The target is a SnoaL-like domain-containing protein from unclassified Rhodospirillaceae.

Target sequence: MVSAEQNRKIVEDAVAKWQLGNPEAFYQILDENVNWTVIGTTEVSGTYTSRQDFIDDAVRKIGKRIDGQVTPKIVDIITEGDRLVFRWDGSGKMADGTPYHNRYSWAMTFKDGKVVEGTAYLDTALVDRLMELPSG

Starting nanobody binder, numbered sequentially along the chain: QVQLVESGGGLVQPGGSLRLSCVDSRSIFSLYGMNWYRQAPGKERELVAALTSSGSAFYADSVKGRFTISRDNAKNTVYLQMRDLKPEDTAVYYCNLLILRNRDDEPWGQGTQVTVSS

Backbone model:
Amino acid sequence: MVSAEQNRKIVEDAVAKWQLGNPEAFYQILDENVNWTVIGTTEVSGTYTSRQDFIDDAVRKIGKRIDGQVTPKIVDIITEGDRLVFRWDGSGKMADGTPYHNRYSWAMTFKDGKVVEGTAYLDTALVDRLMELPSG
Amino acid sequence: QVQLVESGGGLVQPGGSLRLSCVDSRSIFSLYGMNWYRQAPGKERELVAALTSSGSAFYADSVKGRFTISRDNAKNTVYLQMRDLKPEDTAVYYCNLLILRNRDDEPWGQGTQVTVSS
Repeated sequence: MVSAEQNRKIVEDAVAKWQLGNPEAFYQILDENVNWTVIGTTEVSGTYTSRQDFIDDAVRKIGKRIDGQVTPKIVDIITEGDRLVFRWDGSGKMADGTPYHNRYSWAMTFKDGKVVEGTAYLDTALVDRLMELPSG
Repeated sequence: QVQLVESGGGLVQPGGSLRLSCVDSRSIFSLYGMNWYRQAPGKERELVAALTSSGSAFYADSVKGRFTISRDNAKNTVYLQMRDLKPEDTAVYYCNLLILRNRDDEPWGQGTQVTVSS
């Protein structure tokens, strides 16, 4: 289906820009009113009902504890219809110098070239450890 | 197993051009994006160009406008056309794609040396 190929291209293009130092290119593929769920019971876990809430209350909080950025490597992209599973490994350095290596599976639903719903699966124990660091 | 072989490096004067090649003989070549990295002595490996599986190309600011990544699927080859080369482009250049079921390692080839000096 043409839309599945376009959704893969959207994710791949955004990841390439992220890898080159522009992670915001990826968050702009989320619809303004996306429903985004981070699994688990960590400080940043829960369901966000807008892109900006997800950025402010999850992405930014994690980012304050990372030196530089978390850089993605695509493991796999699996598509069926409007659904897409983006599997990726994230690498970075915590603010205290400790390596940050997490493994993600982001299950997403697209509509009209934007992500309208998604669930982030990840190592939540690592996120809990990261959130123990001061926010700088 | 995918085997990626880089070639086309050499010694060139500032302002010169080189075209690097990365060949993968496996039939799954066209299913993956291909990236070019470089590593100068004493520095970390850095991404300089990315070509997605859909054909989109992206570049680091340090090489934008001078380097062009492209692919010839009939030859299972990815190219990095480098123009207006500068001494700071001196490095070993590597291509890579993610093809391993085991995600512990991303194998690197031996790379191809590019040296820009008068």

However plausible they look, all the structures and binding effects described here are computed predictions, not measurements.

Q: Compare the E106V design, mutated in CDR3, with the reference (the best design so far, here the starting nanobody): which is predicted to bind the target more tightly?

A: The E106V design, which becomes the reference. Binder E106 forms a salt bridge with target K73, whereas valine makes no lasting contact. Elsewhere, binder N35 gains a hydrogen bond to target Q19, and binder I99 and L100 settle against target I74 and K73, respectively. The benefit may come from a repositioned loop, since the valine's own contacts do not explain it.

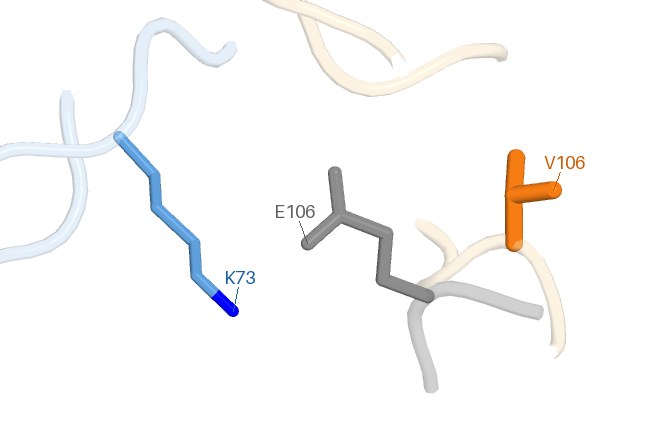
E106V beside target K73, with the old side chain in gray, the new one in orange and the target residue in blue. Throughout, dashed lines are the polar contacts of just the one model drawn; some don't hold up in repeat predictions, and the text doesn't count them.

Q: Does predicted binding survive F58I, in CDR2, intact?

A: No, it weakens, and the reference keeps F58. The phenylalanine ring lies against D13, A16 and K17 on a target helix. Isoleucine still reaches D13 and K17 but misses A16, suggesting that a branched chain covers this surface less well than a flat ring. In CDR3, L98 gains contact with target I74 while L100 loses contact with target V75.

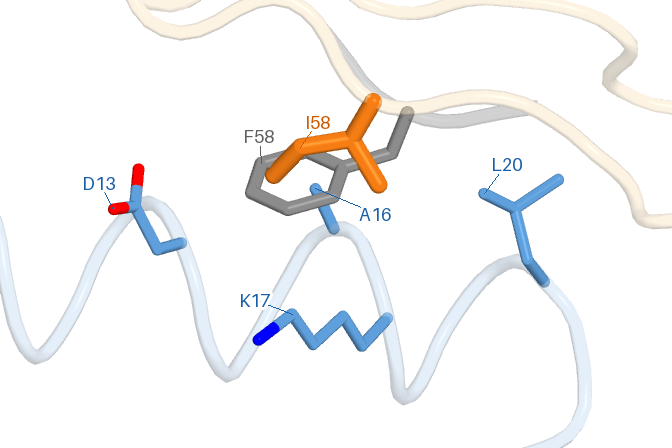
F58I with target D13, A16, K17 and L20.

Q: Is modelled binding worse or better with L98F, in CDR3?

A: Better, and the mutation is carried forward. Leucine only grazes target E12, Q19 and I74. Phenylalanine rests against E12 and A16 on the target's helix and I74 on its strand, so the larger ring probably fills the space between them. Binder S54 also gains a backbone hydrogen bond to target E12.

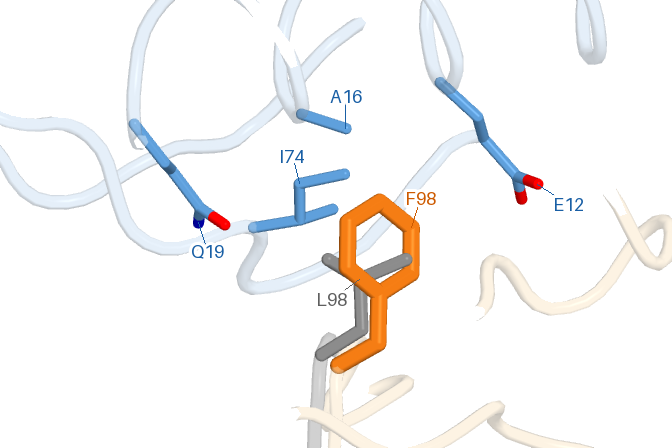
L98F with target E12, A16, Q19 and I74.

Q: Do S53T in CDR2 and R103H in CDR3, made together, reduce the binder's affinity for the target?

A: No, predicted affinity seems to increase, and both mutations join the reference. Threonine keeps serine's backbone and side-chain hydrogen bonds to target E12 and, with its extra methyl group, also presses against that residue. Binder S54 loses its backbone bond to E12. At binder position 103, neither arginine nor histidine touches the target consistently. Because the mutations arrive together, neither can take the credit alone.

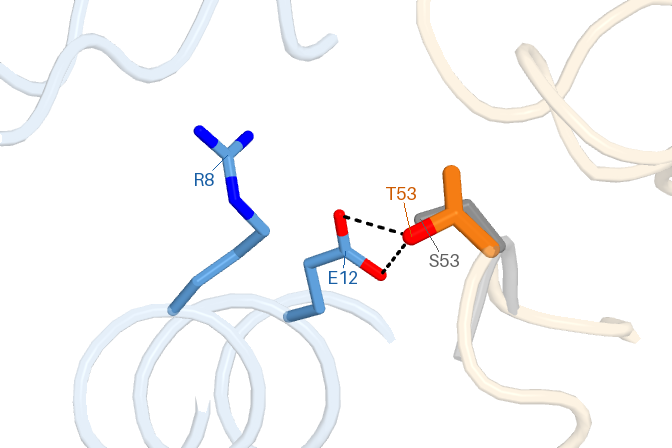
S53T with target R8 and E12.

Q: Compare the N35H design, mutated in CDR1, with the reference: which is expected to bind more tightly?

A: Neither; they look equivalent, and N35 stays. Asparagine and histidine both hydrogen-bond to target Q19, so the imidazole appears to stand in for the amide. A new contact between binder S54 and target K9 brings no evident advantage.

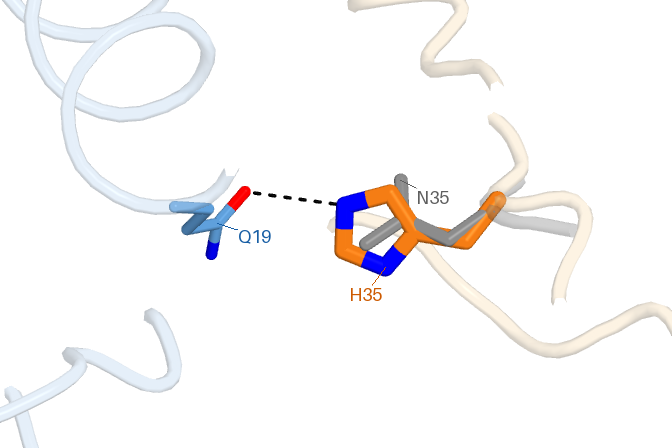
N35H with target Q19.

Q: Does computed binding survive H103Y intact?

A: Yes, intact but no better, so the reference keeps H103. Neither histidine nor tyrosine at this CDR3 position holds a stable contact with the target, which is probably why exchanging the rings matters so little.

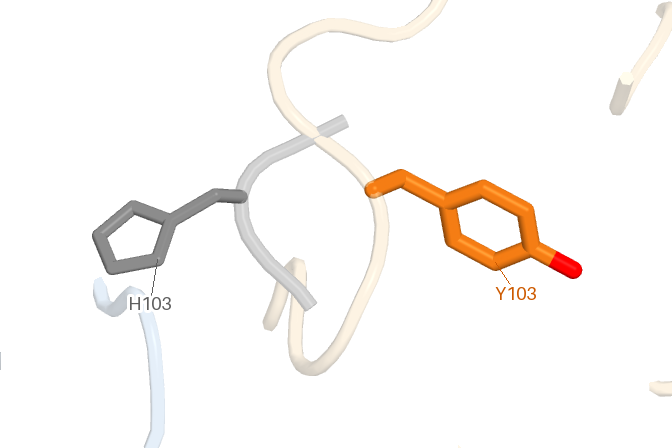
H103Y, with the old binder laid onto the new pose and no target residue near enough to draw.

Q: Is predicted binding worse or better with A50K, in CDR2?

A: Much worse, and A50 is retained. The small alanine just brushes target A16. With lysine, the binder cannot be placed reliably on the target, so there are no new contacts to read. One reasonable inference is that a long, charged side chain has no room this close to the helix.

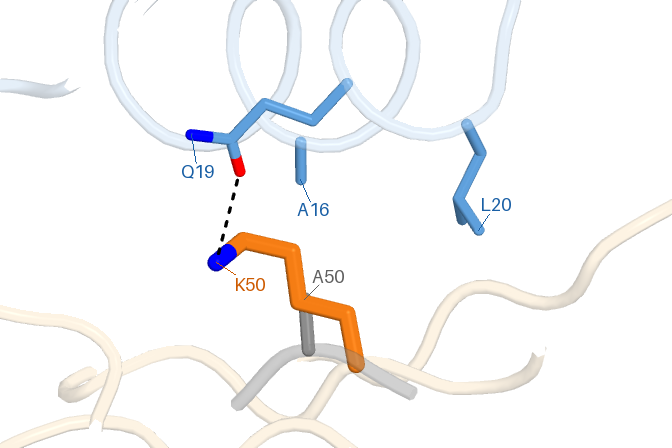
A50K with target A16, Q19 and L20.

Q: Does L100Y, in CDR3, reduce the binder's affinity for the target?

A: No, predicted affinity seems steady, and the reference is unchanged. Both leucine and tyrosine lean on target K73 and form a backbone-to-backbone hydrogen bond with target I74. That bond uses no side-chain atoms, and either side chain can lie along lysine's hydrocarbon stem, which may explain the tolerance.

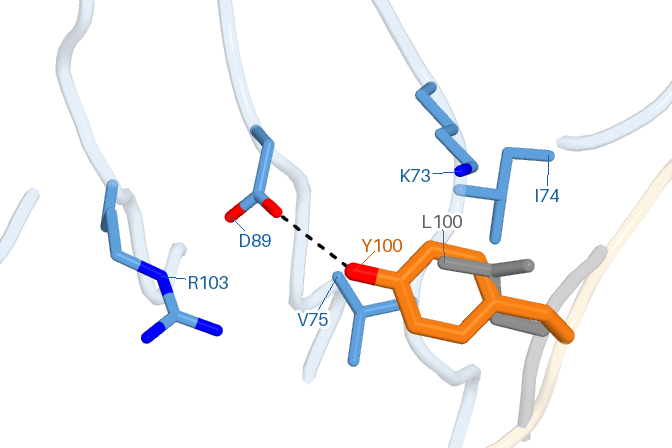
L100Y with target K73, I74, V75, D89 and R103.

Q: Compare the F58S design with the reference: which is modelled to bind more tightly?

A: The reference, which stays in place. Its F58 covers target D13, A16 and K17, while serine only skims target A16, K17 and L20. A small polar side chain apparently cannot replace the broad surface that the ring lays over the helix.

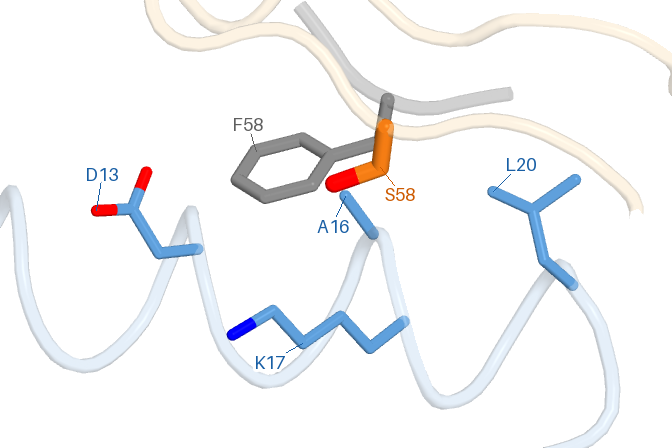
F58S with target D13, A16, K17 and L20.

Q: Does predicted binding survive F58L intact?

A: No, it weakens, and the mutation is dropped. Leucine keeps the ring's contacts with target A16 and K17 but loses D13. Binder S54 gains contact with target K9 and hydrogen bonds to target E12, while binder N35 loses its bond to target Q19. Taken with F58I, this suggests that hydrophobicity alone is not enough at position 58, since each aliphatic chain covers only part of the ring's footprint.

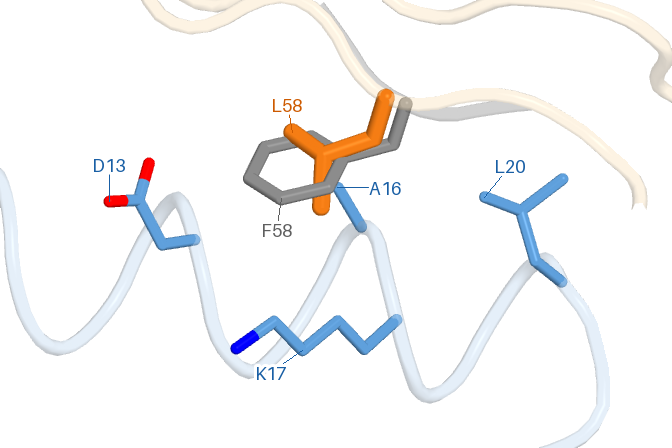
F58L with target D13, A16, K17 and L20.

Q: Is computed binding worse or better with F58R?

A: Far worse, so F58 remains. The ring's fit against target D13, A16 and K17 gives way to a complex with no dependable arrangement. Arginine could in principle pair with target D13, but it would also bring positive charge near target K17 and remove the aromatic face. Without a trustworthy structure, these explanations remain conjecture.

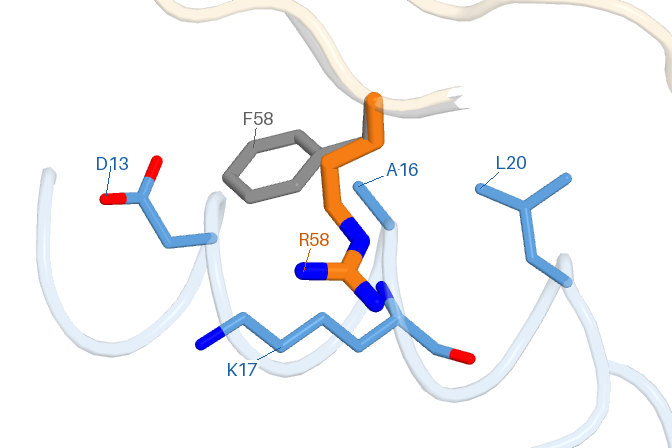
F58R, laid onto the earlier design's pose, with target D13, A16, K17 and L20.

Q: Does F98V reduce the binder's affinity for the target?

A: Yes, predicted affinity seems to fall sharply, and the reference keeps F98. Phenylalanine spans target E12, A16 and I74, whereas valine hardly reaches even I74. Binder N35 loses its bond to target Q19 and binder I99 its contact with target D76, although binder S56 gains a hydrogen bond to target K9. The short side chain probably leaves a gap that unsettles neighboring contacts.

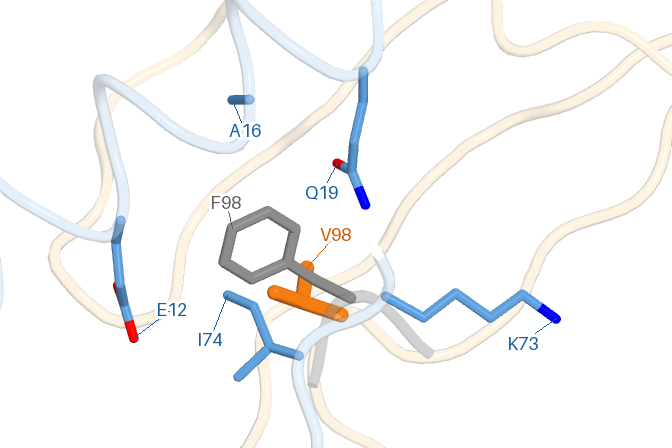
F98V with target E12, A16, Q19, K73 and I74.

Q: Compare the T53A design with the reference: which is predicted to bind more tightly?

A: Neither; they come out about level, and T53 stays. Alanine keeps the backbone hydrogen bond to target E12 but gives up threonine's side-chain bond and packing. Binder I99 also loses contact with target D76. Binder S54 may compensate, since it now meets target K9 and bonds to E12 through both backbone and side chain. Threonine itself therefore looks dispensable.

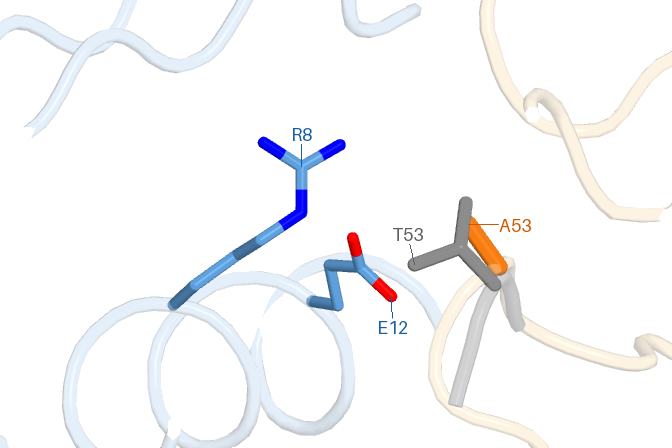
T53A with target R8 and E12.

Q: Does modelled binding survive F98Q intact?

A: No, it weakens greatly, and the reference stands. In place of the ring's contacts with target E12, A16 and I74, glutamine makes only glancing contact with I74. As with valine, binder N35 and I99 let go of target Q19 and D76, and new contacts from binder S54 and S56 to target K9 do not make up the loss. Leucine, valine and glutamine all trail phenylalanine here, which points to a need for its bulk and flat shape.

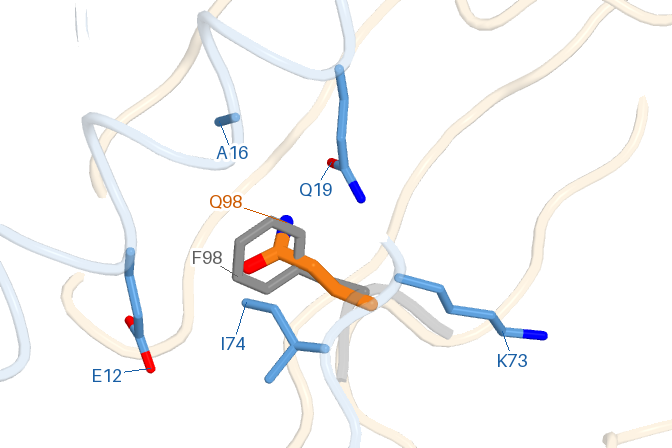
F98Q with target E12, A16, Q19, K73 and I74.

Q: Is predicted binding worse or better with N35H and V106E together?

A: Neither; it is essentially unchanged, and neither mutation is kept. Histidine again preserves the hydrogen bond to target Q19. The restored glutamate, like valine, has no persistent partner, so its original salt bridge with target K73 does not return. Binder I99 loses contact with target D76, and binder R101 loses its backbone bond with target V75. The contacts leave unexplained why E106V helps earlier yet can be reversed here without evident cost.

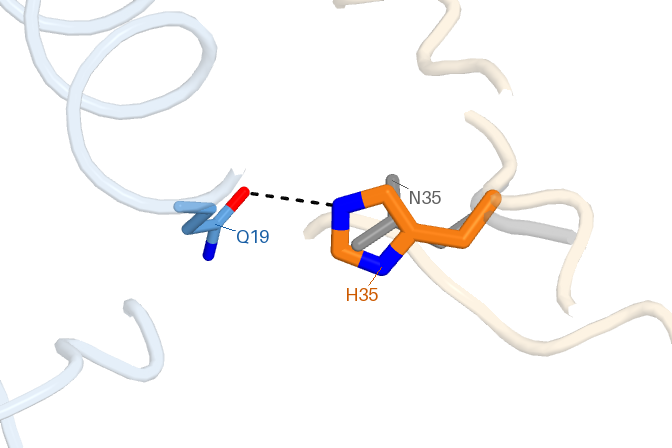
N35H, from the design that also carries V106E, with target Q19.

Q: Does F58Y reduce the binder's affinity for the target?

A: No, computed affinity seems steady, and F58 stays in the reference. Tyrosine lies against target D13, A16 and K17 just as phenylalanine does, and adds a hydrogen bond to D13. Binder S56 also gains one to target K9. The shared aromatic ring seems to be what matters, while the added bonds may do little more than replace bonds to water.

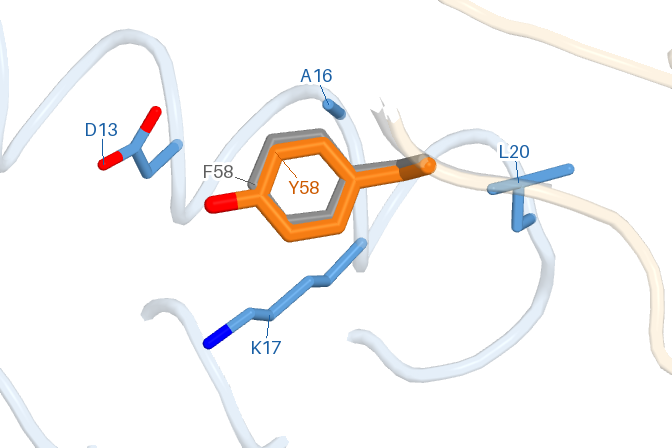
F58Y with target D13, A16, K17 and L20.

Q: Compare the design carrying T52H in CDR2 and L100I in CDR3 with the reference: which is expected to bind more tightly?

A: The reference, by a wide margin, so both mutations are discarded. In the reference, binder T52 sits against target E12, and binder L100 contacts target K73 while pairing its backbone with target I74. The double mutant has no reliable predicted placement. Histidine might crowd the helix, or the beta-branched isoleucine might disturb the backbone pairing, but neither mutation is tested alone.

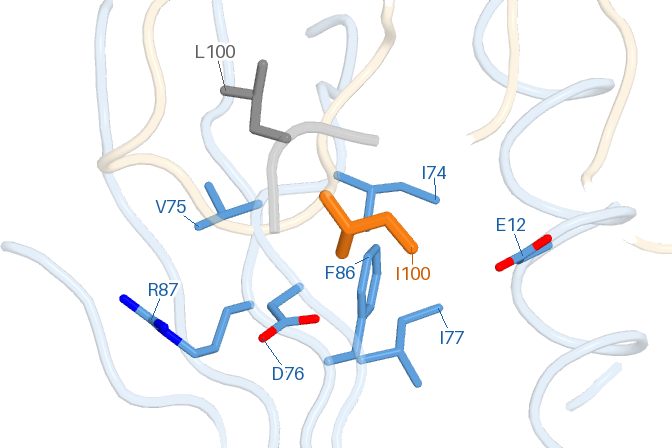
L100I, laid onto the earlier design's pose, with target residues including E12, I74, V75, D76 and I77.

The best design overall carries S53T, L98F, R103H and E106V. It is predicted to bind far better than the starting nanobody, and its interface is modelled with confidence.

Final sequence: QVQLVESGGGLVQPGGSLRLSCVDSRSIFSLYGMNWYRQAPGKERELVAALTTSGSAFYADSVKGRFTISRDNAKNTVYLQMRDLKPEDTAVYYCNLFILRNHDDVPWGQGTQVTVSS

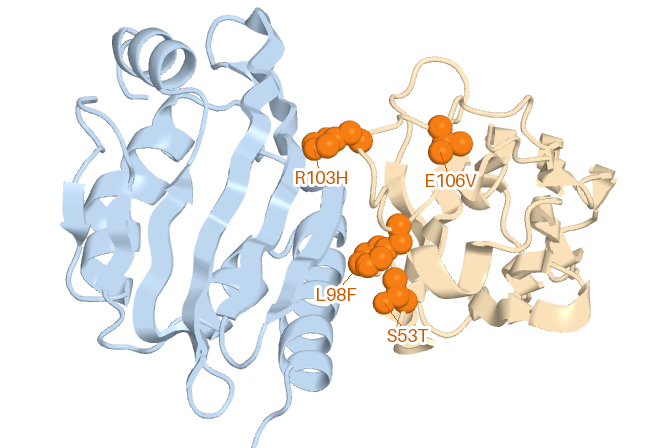
The whole final complex, with the target in pale blue, the binder in pale orange and the side chains that differ from the start as orange spheres.

The predictions favor a binder that engages both the target's helix, around E12 to L20, and its strand, from K73 to D76. The clearest preferences are for aromatic rings: phenylalanine at binder position 98, bridging target E12, A16 and I74, and phenylalanine or tyrosine at position 58, covering target D13, A16 and K17.

Along the strand, the favored design uses the backbones of binder L97, L100 and R101 to hydrogen-bond with target K73, I74 and V75, respectively. The hydrophobic binder residue I99 lies against target I74 and D76, and position 100 accepts leucine or tyrosine. Along the helix, asparagine or histidine at binder position 35 bonds to target Q19, binder T52 and T53 meet target E12, binder S56 bonds to target D13, and framework L47 rests on target Q19 and L20. Binder position 53 tolerates alanine, and positions 103 and 106, which make no lasting contact in the final design, show some latitude.

The predictions argue against smaller or non-aromatic replacements at binder positions 58 and 98, especially arginine at 58 and valine or glutamine at 98. They also disfavor lysine at 50 and the combination of T52H with L100I. Extra hydrogen bonds elsewhere are not predicted to make up for losing either ring.